# Fitting an antibody to a macro domain

A phenylalanine projects from a helix of the target, a macro domain protein from Bacillota, with charged side chains nearby. The binder is an antibody Fv modelled against this surface. All structures and binding outcomes here are computed, and none has been measured.

Target: MGYSMVKGNITDLKADIIVNASNGIGYMGGTIGRFFQLNGVAESIHYVTEGKVEKEAKIAAKKNKYLPRFLCGHKPGEIFITGAGNLNASYIVHAVTMHYPGMSANIDIVKILLPKILFKSRELNAKSLVLPLLGTGTGRIPKNEIIKLYEDFFTDINDIDIIVSYI

Starting design: VH: EVQLVESGGGLVQPKGSLKLSCATSGFDSGRPRDHWVRQAPGKDLEWVARISGGVPRQATYYAASVKDRITISRDDSQSMLYLEMNSLRSEDTAMYYCVRKNFNENSEFDRFWGQGTTLTVSS VL: EIQMTQTTSSLSASLGDRVTISCRASQDVFIMLNWYQQQPDGAVKLLIYYWDDLASGVPSRFSGSGSGTDYSLTITNLEQEDIATYFCQQYFRARRTFGGGTKLEIK

Predicted starting complex, target first:
């Protein structure tokens, strides 16, 4: 029951919810990333959705109408939702592992994000959820630590099919 | 102002049926998640059922103690939440509360509770 | 199923006191824990969610703490309106469960 692991690009999978490894300002690759698939979960989503998801994410990160997005936005440990563009999902749940692109991640932040992802998935009546190994790419958390955390957290979850995507 | 008002409680014979209602007002037009929670006299609070609706789908969940005897439903056009209870037993005697969280609220949890309505199953 | 235990069923304290109410889960609930206040008239409201976040409109004299299986609710500067029964609730499993409650009385 718990969860399954699937090697592959998260954008090729079908689920009610796909989780993005997000930063606080909603950057997923910009103009260049629309034409060249950059490395990363966010960048893959951005490329496949032709920037439509990033557009929504940047709007969500504009938390103050008087400040530029760079000076506001989401803090690590927050989540937010966008549509999924042409991906085979109903929503993308963006899990903020770092405030600015390229910063390191902290496993304690992932420990806070998993409950929020699970709760939101249940709010949305999801029967399936695909998530990456959060914080392991540019966030530099060792994969084995995240895999252990996911094992501890997801093993007893039986109301949602959990799929962990890795490359 | 947000309000939840339960009604439909009363005295019922064992194996009887009853439908509890919860009128909701003051909420935005989101797709809220609604619960029924009960408390028997002198006992713990017990979660009974949940209903959430919309995209990707509407779903219902029930506590094991009441599964197959109880149906939660919601009529968004009338702003009503329902709990239909069949094959009532003496252990179903309790105060019943409806509980709502709006889909779009910043608060993540069950924020609004009604005042409750009492169901008594004679035996 | 996750059983929630509040070993103290009743507490007495004086106005202005600090009180702490404990809650233990039968297994790790990964901070997916709420605290509720039930007034003597039966009205129930959420106080704390995600173990330590205050619900809207809740005075800052309420706070939550804990991790894993052990959680606590602390009330400082106890006031007359705080006479109530306090329940913890886990929502890690889809089948939510509540603690047995702790009734707080003013001496």
């Amino acid at each position: 029951m718990g969860y399954s692991m699937v090697k592959g690009n998260i954008t090729d999978l079908k689920a009610d919810i796909i989780v993005n490894a997000s930063n606080g300002i909603g950057y997923m690759g910009g103009t260049i990333g629309r034409f060249f698939q950059l490395n990363g979960v966010a960048e893959s989503i951005h490329y496949v959705t032709e920037g439509k998801v990033e557009k929504e994410a940047k709007i969500a990160a504009k938390k103050n109408k008087y400040l530029p997005r760079f000076l506001c936005g989401h803090k690590p440990g927050e989540i937010f939702i966008t549509g999924a563009g042409n991906l085979n999902a109903s929503y993308i749940v963006h899990a903020v592992t770092m405030h600015y692109p390229g910063m390191s991640a902290n496993i304690d932040i992932v420990k806070i994000l998993l409950p929020k992802i699970l709760f939101k998935s249940r709010e949305l009546n999801a029967k399936s959820l695909v998530l990456p190994l959060l914080g392991t790419g540019t966030g530099r958390i060792p994969k084995n630590e995240i895999i252990k955390l996911y094992e501890d957290f997801f093993t007893d979850i039986n109301d949602i099919d959990i799929i962990v995507s890795y490359i | 102002e947000v309000q939840l008002v339960e009604s439909g409680g009363g005295l019922v014979q064992p194996k009887g049926s009853l439908k509890l209602s919860c009128a909701t007002s003051g909420f935005d037009s989101g797709r809220p998640r609604d619960h029924w929670v009960r408390q028997a006299p002198g006992k713990d609070l017990e979660w009974v059922a949940r209903i959430s609706g919309g995209v990707p789908r509407q779903a219902t969940y029930y506590a094991a103690s009441v599964k197959d005897r109880i149906t939660i439903s919601r009529d968004d056009s009338q702003s009503m939440l329902y709990l239909e209870m069949n094959s009532l037993r003496s252990e179903d005697t309790a105060m019943y509360y409806c509980v709502r969280k709006n889909f779009n609220e910043n608060s993540e949890f069950d924020r609004f509770w009604g005042q409750g309505t009492t169901l008594t199953v004679s035996s | 199923e996750i059983q929630m235990t509040q070993t103290t069923s009743s507490l007495s304290a004086s106005l202005g006191d600090r009180v702490t109410i404990s809650c233990r889960a039968s297994q790790d609930v990964f901070i997916m824990l709420n605290w509720y206040q039930q007034q003597p008239d039966g009205a129930v409201k959420l106080l704390i969610y995600y173990w330590d976040d205050l619900a809207s409109g809740v005075p800052s004299r309420f706070s939550g703490s804990g991790s894993g299986t052990d959680y606590s609710l602390t009330i400082t500067n106890l006031e007359q309106e705080d006479i109530a029964t306090y329940f913890c609730q886990q929502y890690f499993r889809a089948r939510r469960t509540f603690g047995g409650g702790t009734k707080l009385e003013i001496k």

Numbering runs sequentially along each chain. Binder residues are marked VH or VL, and unmarked residues are the target's. Each variant is built on the best design so far and compared with it.

## The third loops and their neighbours

Does VH p.Asn104Pro/VL p.Trp51Ala weaken the predicted interaction? No, it tightens, and both mutations are carried forward. In CDR-H3, proline grazes Ile81, Lys120, Glu123 and Leu124, where asparagine had no lasting contact. VL position 51 holds no steady contact either way, while VL Met32 now reaches Phe119. Proline may stiffen the loop, but neither mutation is tested alone.

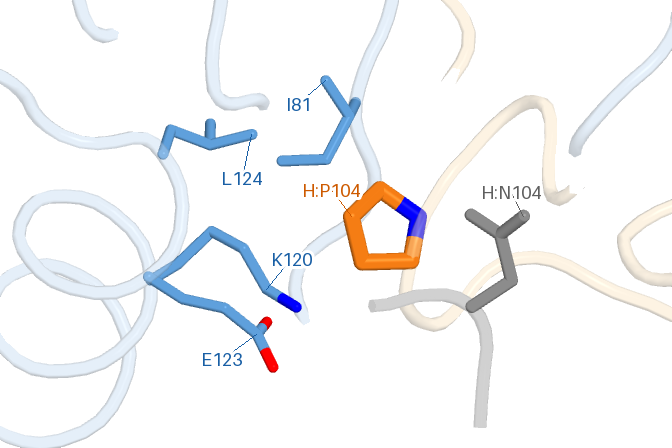
VH p.Asn104Pro beside Ile81, Lys120, Glu123 and Leu124, with the old side chain gray, the new one orange and target residues blue. Here and below, any dashes link polar atoms that lie close in one sampled model; only those that persist from model to model count as bonds in the text.

Good or bad for predicted binding: VL p.Ala94Val? Neither, so alanine stays. Both side chains rest against Asp159 from CDR-L3, and the extra carbons find no new partner.

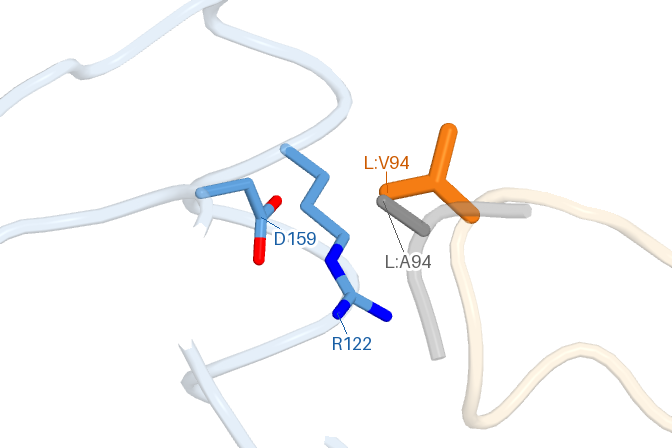
VL p.Ala94Val with Arg122 and Asp159.

Is VH p.Arg57Leu/VL p.Phe30His a predicted gain, loss or neutral change? A loss. In CDR-H2, leucine gives up arginine's salt bridge with Asp16, hydrogen bond to the Asn125 backbone and contact with Lys127. In CDR-L1, histidine keeps phenylalanine's contacts with Asp152 and Phe153. The lost polar bonds are a plausible cause, though histidine may contribute.

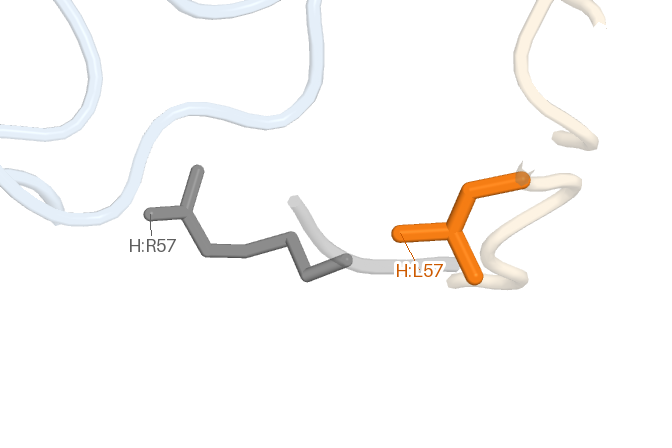
VH p.Arg57Leu, with the old binder laid onto the new pose and no target residue close enough to draw.

Assume VL p.Arg93Lys were introduced: is binding predicted to drop? No, it stays level, and arginine is kept. Arginine only brushes Arg122 and Asp156 here, while lysine settles against Asp156. Either positive side chain seems to suit this acidic neighbour.

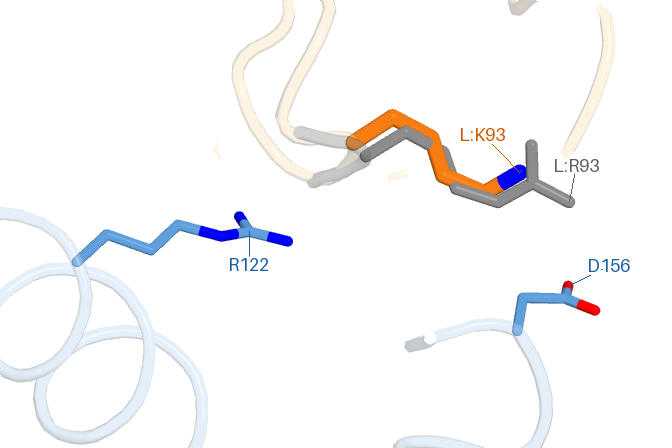
VL p.Arg93Lys with Arg122 and Asp156.

## Along the helix and its flanking loops

If you tried VH p.Ser52Tyr, what would you anticipate? A predicted improvement, which is carried forward. Serine hydrogen-bonded to Asn125. Tyrosine bonds to it through the main chain and lies against Arg122 and Glu123, whose long carbon stems can support a ring. The VH Val55 backbone also gains a hydrogen bond to Tyr91.

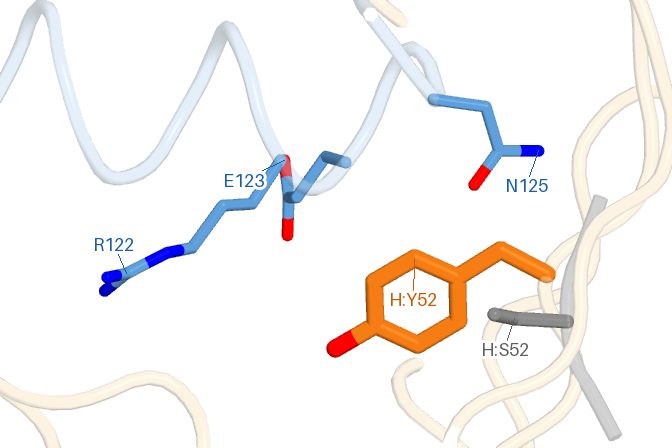
VH p.Ser52Tyr with Arg122, Glu123 and Asn125, the old binder laid onto the new pose.

Does VL p.Phe30Tyr weaken the predicted interaction? Yes, sharply. Phenylalanine sat against Asp152 and Phe153, but with tyrosine the binder cannot be placed reliably. The added hydroxyl may be awkward to accommodate, though no trustworthy contacts are available to show it.

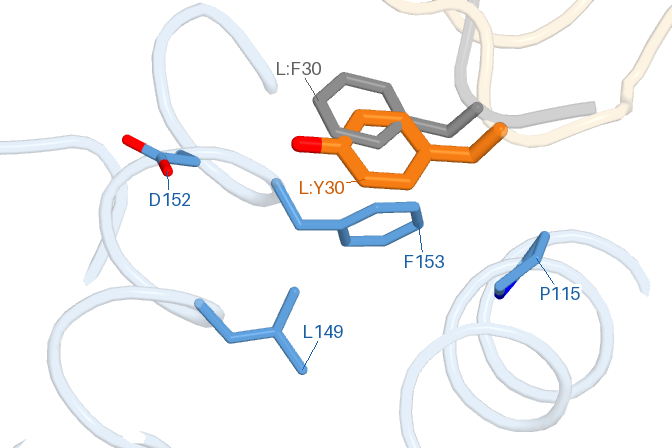
VL p.Phe30Tyr with Pro115, Leu149, Asp152 and Phe153.

Good or bad for predicted binding: VH p.Glu105Trp? Very bad. Tryptophan preserves this CDR-H3 position's backbone hydrogen bond to Lys120 and adds contacts with Ile81, Tyr91 and Leu124. Those contacts do not explain the decline, a reminder that touching more of the target is no guarantee.

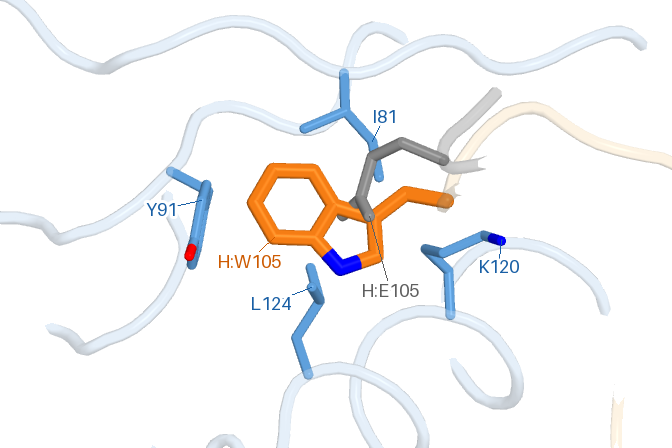
VH p.Glu105Trp with Ile81, Tyr91, Lys120 and Leu124.

Would you label VH p.Ala59Tyr a predicted gain, loss or neutral change? A large loss. Alanine nestles against Asn125, whereas tyrosine finds no stable partner and the binder shifts. VH Tyr52 loses Arg122 and Asn125, and VH Val55 loses its bond to Tyr91. The ring is probably too bulky for this part of CDR-H2.

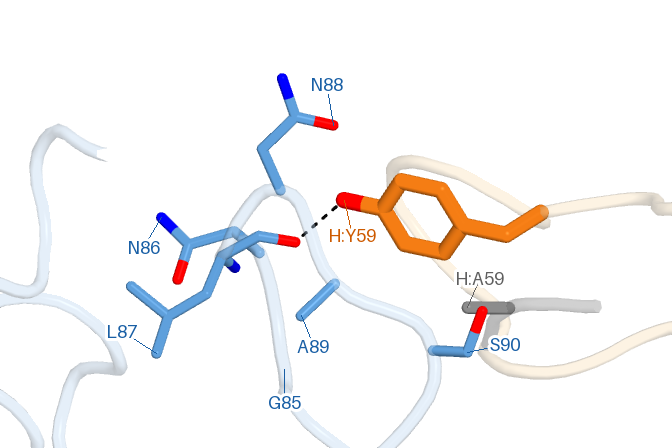
VH p.Ala59Tyr with the target's Gly85 to Ser90, the old binder laid onto the new pose.

## Around Asp159

Suppose VH p.Arg111Glu/VL p.Ala94Arg were introduced: is binding predicted to drop? No, it holds level, and neither mutation is kept. VH position 111 loses its faint touch on Phe119. VL Arg94 forms a salt bridge with Asp159 but crowds the like-charged Arg122, while VL Gln27 and VL Arg93 lose their bonds to Asp156. The gains and costs may cancel.

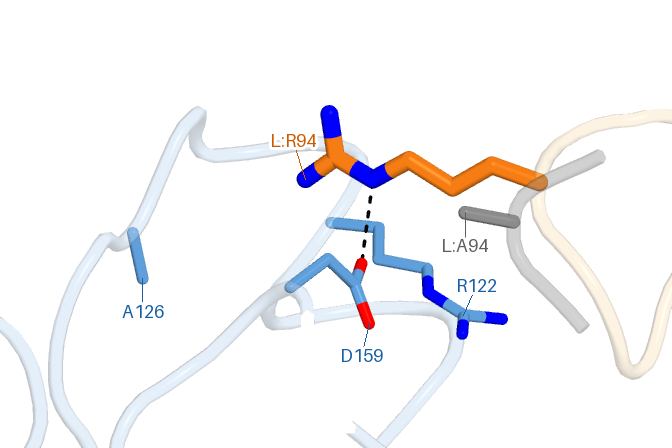
VL p.Ala94Arg with Arg122, Ala126 and Asp159.

What would you anticipate from VL p.Ala94His? A steep predicted decline. Histidine hydrogen-bonds to Asp159 and leans on Arg122, but VH Tyr52 loses Arg122, VH Arg33 loses its bond to the Glu123 backbone, and VL Gln27 loses Asp156. Since valine and arginine are tolerated, the rigid ring may matter more than size alone.

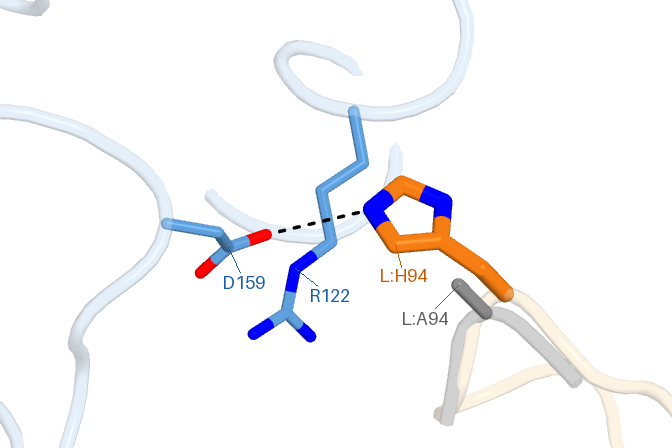
VL p.Ala94His with Arg122 and Asp159, the old binder laid onto the new pose.

## The aromatic contacts

Does VH p.Phe103Trp/VL p.Tyr50Asn weaken the predicted interaction? Yes, severely, and the model settles on no dependable arrangement. VH Phe103 had rested on Glu123, and VL Tyr50, in CDR-L2, on Pro115 and Lys116. Enlarging one ring could cause crowding and removing the other could leave a gap, but their effects cannot be separated.

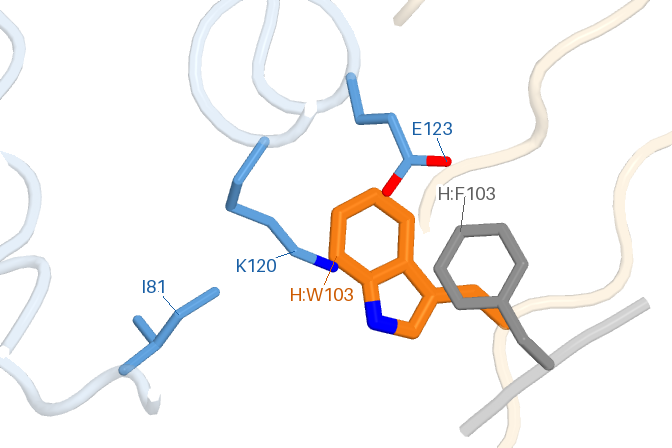
VH p.Phe103Trp with Ile81, Lys120 and Glu123, the variant laid onto the earlier design's pose.

Good or bad for predicted binding: VL p.Tyr91Val? Very bad, again leaving the binder's placement uncertain. VL Tyr91 presses against Phe119 and hydrogen-bonds through its backbone to Arg122. Short, branched valine probably cannot replace that ring-to-ring contact.

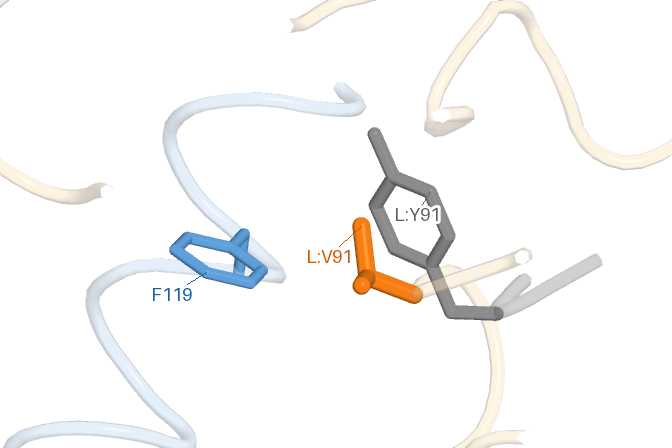
VL p.Tyr91Val with Phe119.

Is VH p.Arg31Asp/VL p.Phe30Trp a predicted gain, loss or neutral change? A gain, and both mutations are carried forward. In CDR-H1, aspartate gives up arginine's hydrogen bond to Tyr91. Tryptophan keeps Asp152 and Phe153 and extends to Leu149. Its broad ring may cover this largely nonpolar patch without tyrosine's protruding hydroxyl, although the credit belongs to the pair.

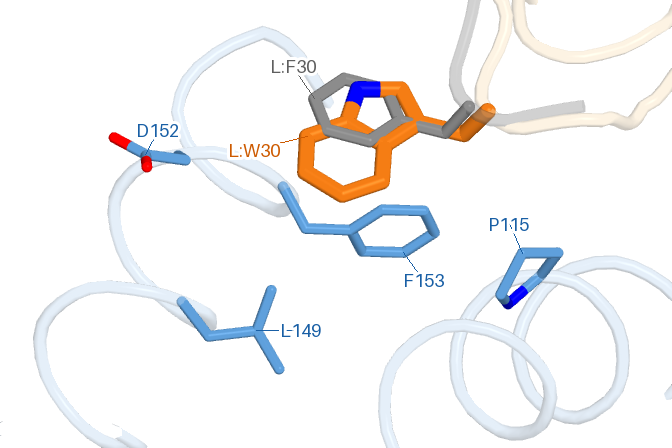
VL p.Phe30Trp with Pro115, Leu149, Asp152 and Phe153.

## Between Arg122 and Asn125

Assume VH p.Tyr52Leu were introduced: is binding predicted to drop? Yes. Leucine touches Asn125 but loses tyrosine's backbone bond to it, along with the contacts to Arg122 and Glu123. VH Ala59 also leaves Asn125. A new bond from VH Tyr61 to Lys127 apparently does not compensate.

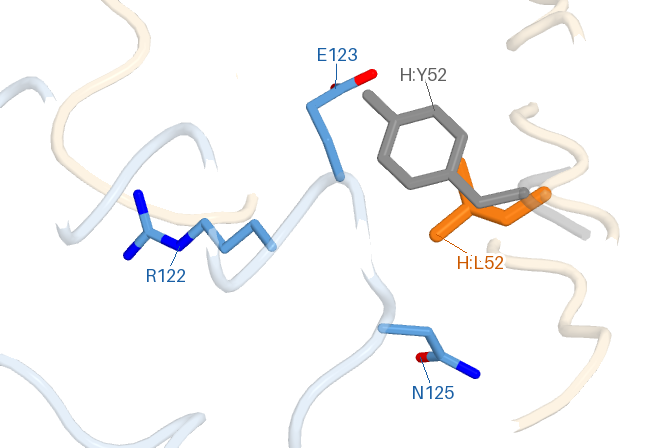
VH p.Tyr52Leu with Arg122, Glu123 and Asn125.

If you tried VH p.Tyr52Trp, what would you expect? A predicted decline. Tryptophan still covers Arg122 and Glu123, but the backbone bond to Asn125 disappears and VH Lys101 loses Phe119. Tyrosine seems to offer enough ring to reach the helix without unsettling its neighbours.

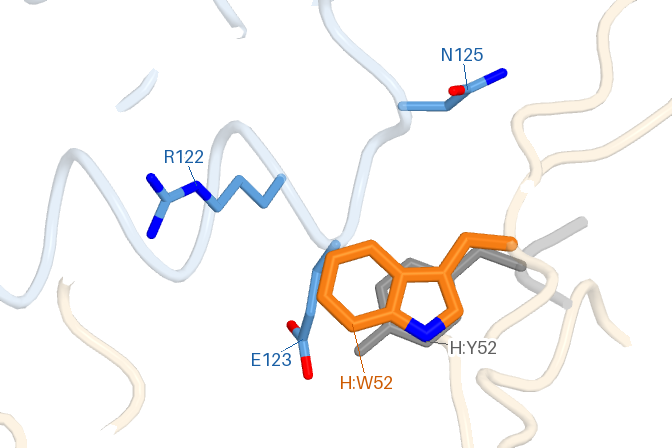
VH p.Tyr52Trp with Arg122, Glu123 and Asn125.

## Across CDR-L3 and CDR-H2

Does VL p.Arg96Gly weaken the predicted interaction? Yes. Arginine only skims Phe119, yet with glycine CDR-H2 rearranges its contacts. VH Tyr52 loses Glu123 and Asn125, and VH Ala59 loses Asn125, which VH Pro56 and VH Tyr61 pick up instead. The arginine may brace the neighbouring loops, or glycine may make CDR-L3 too flexible.

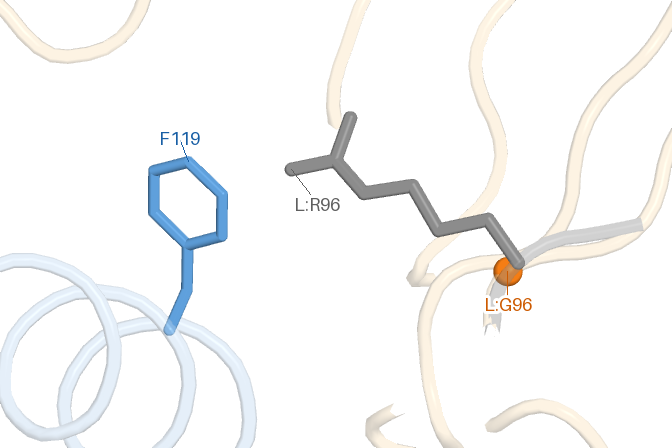
VL p.Arg96Gly with Phe119.

Good or bad for predicted binding: VH p.Pro56Lys? Good, and it is kept. Proline touched Ser90, while lysine has no persistent partner. VH Arg57 also loses its salt bridge with Asp16, and VH Arg50 comes close to the like-charged Arg122. The contacts do not account for the gain, though removing proline may let CDR-H2 relax.

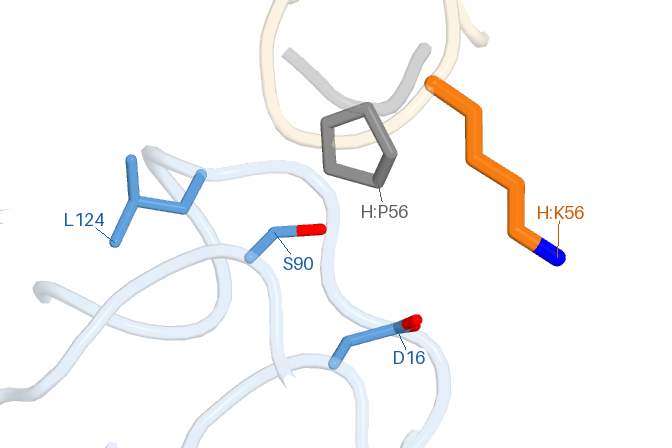
VH p.Pro56Lys with Asp16, Ser90 and Leu124.

## What this surface asks of a binder

The best design overall carries VH p.Arg31Asp/p.Ser52Tyr/p.Pro56Lys/p.Asn104Pro and VL p.Phe30Trp/p.Trp51Ala. Its interface is modelled with confidence, and it is predicted to bind far better than the start.

Final design: VH: EVQLVESGGGLVQPKGSLKLSCATSGFDSGDPRDHWVRQAPGKDLEWVARIYGGVKRQATYYAASVKDRITISRDDSQSMLYLEMNSLRSEDTAMYYCVRKNFPENSEFDRFWGQGTTLTVSS VL: EIQMTQTTSSLSASLGDRVTISCRASQDVWIMLNWYQQQPDGAVKLLIYYADDLASGVPSRFSGSGSGTDYSLTITNLEQEDIATYFCQQYFRARRTFGGGTKLEIK

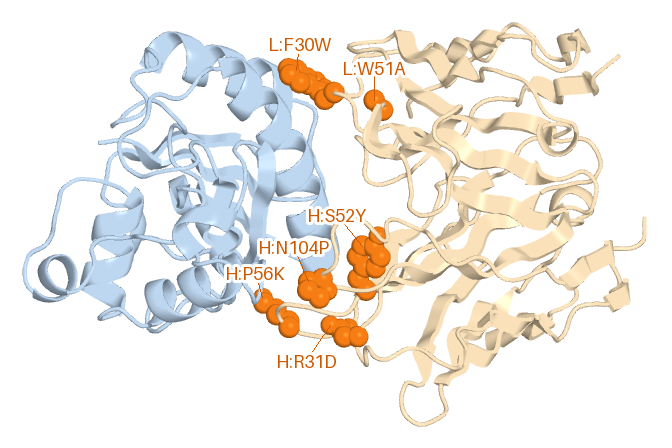
The whole final complex, with the target pale blue, the binder pale orange and side chains that differ from the start as orange spheres.

The predictions favor an aromatic and nonpolar core around Phe119, supplied by VL Tyr91, VL Met32 and VH Phe109. Beside it, VL Phe92 and VL Trp30 cover Phe153 and its neighbours. Of these five positions, only VL 91 and VL 30 are probed by mutation.

Further along the helix, the models prefer tyrosine at VH 52 over Arg122 and Glu123, and a small residue at VH 59 against Asn125. Polar contacts surround these: VH Lys101 forms a salt bridge with Glu123, and the VH Arg57 backbone bonds to Asn125. Arginine or lysine suits VL 93 near Asp156, alanine suffices at VL 94, and arginine is worth keeping at VL 96 despite its slight contact.

The predictions argue against tyrosine at VL 30 or VH 59, histidine at VL 94, tryptophan at VH 105, and trading either VL Tyr91 or VH Tyr52 for an aliphatic side chain. Rings are favored here only in particular sizes and places, and a new contact must be weighed against those it displaces.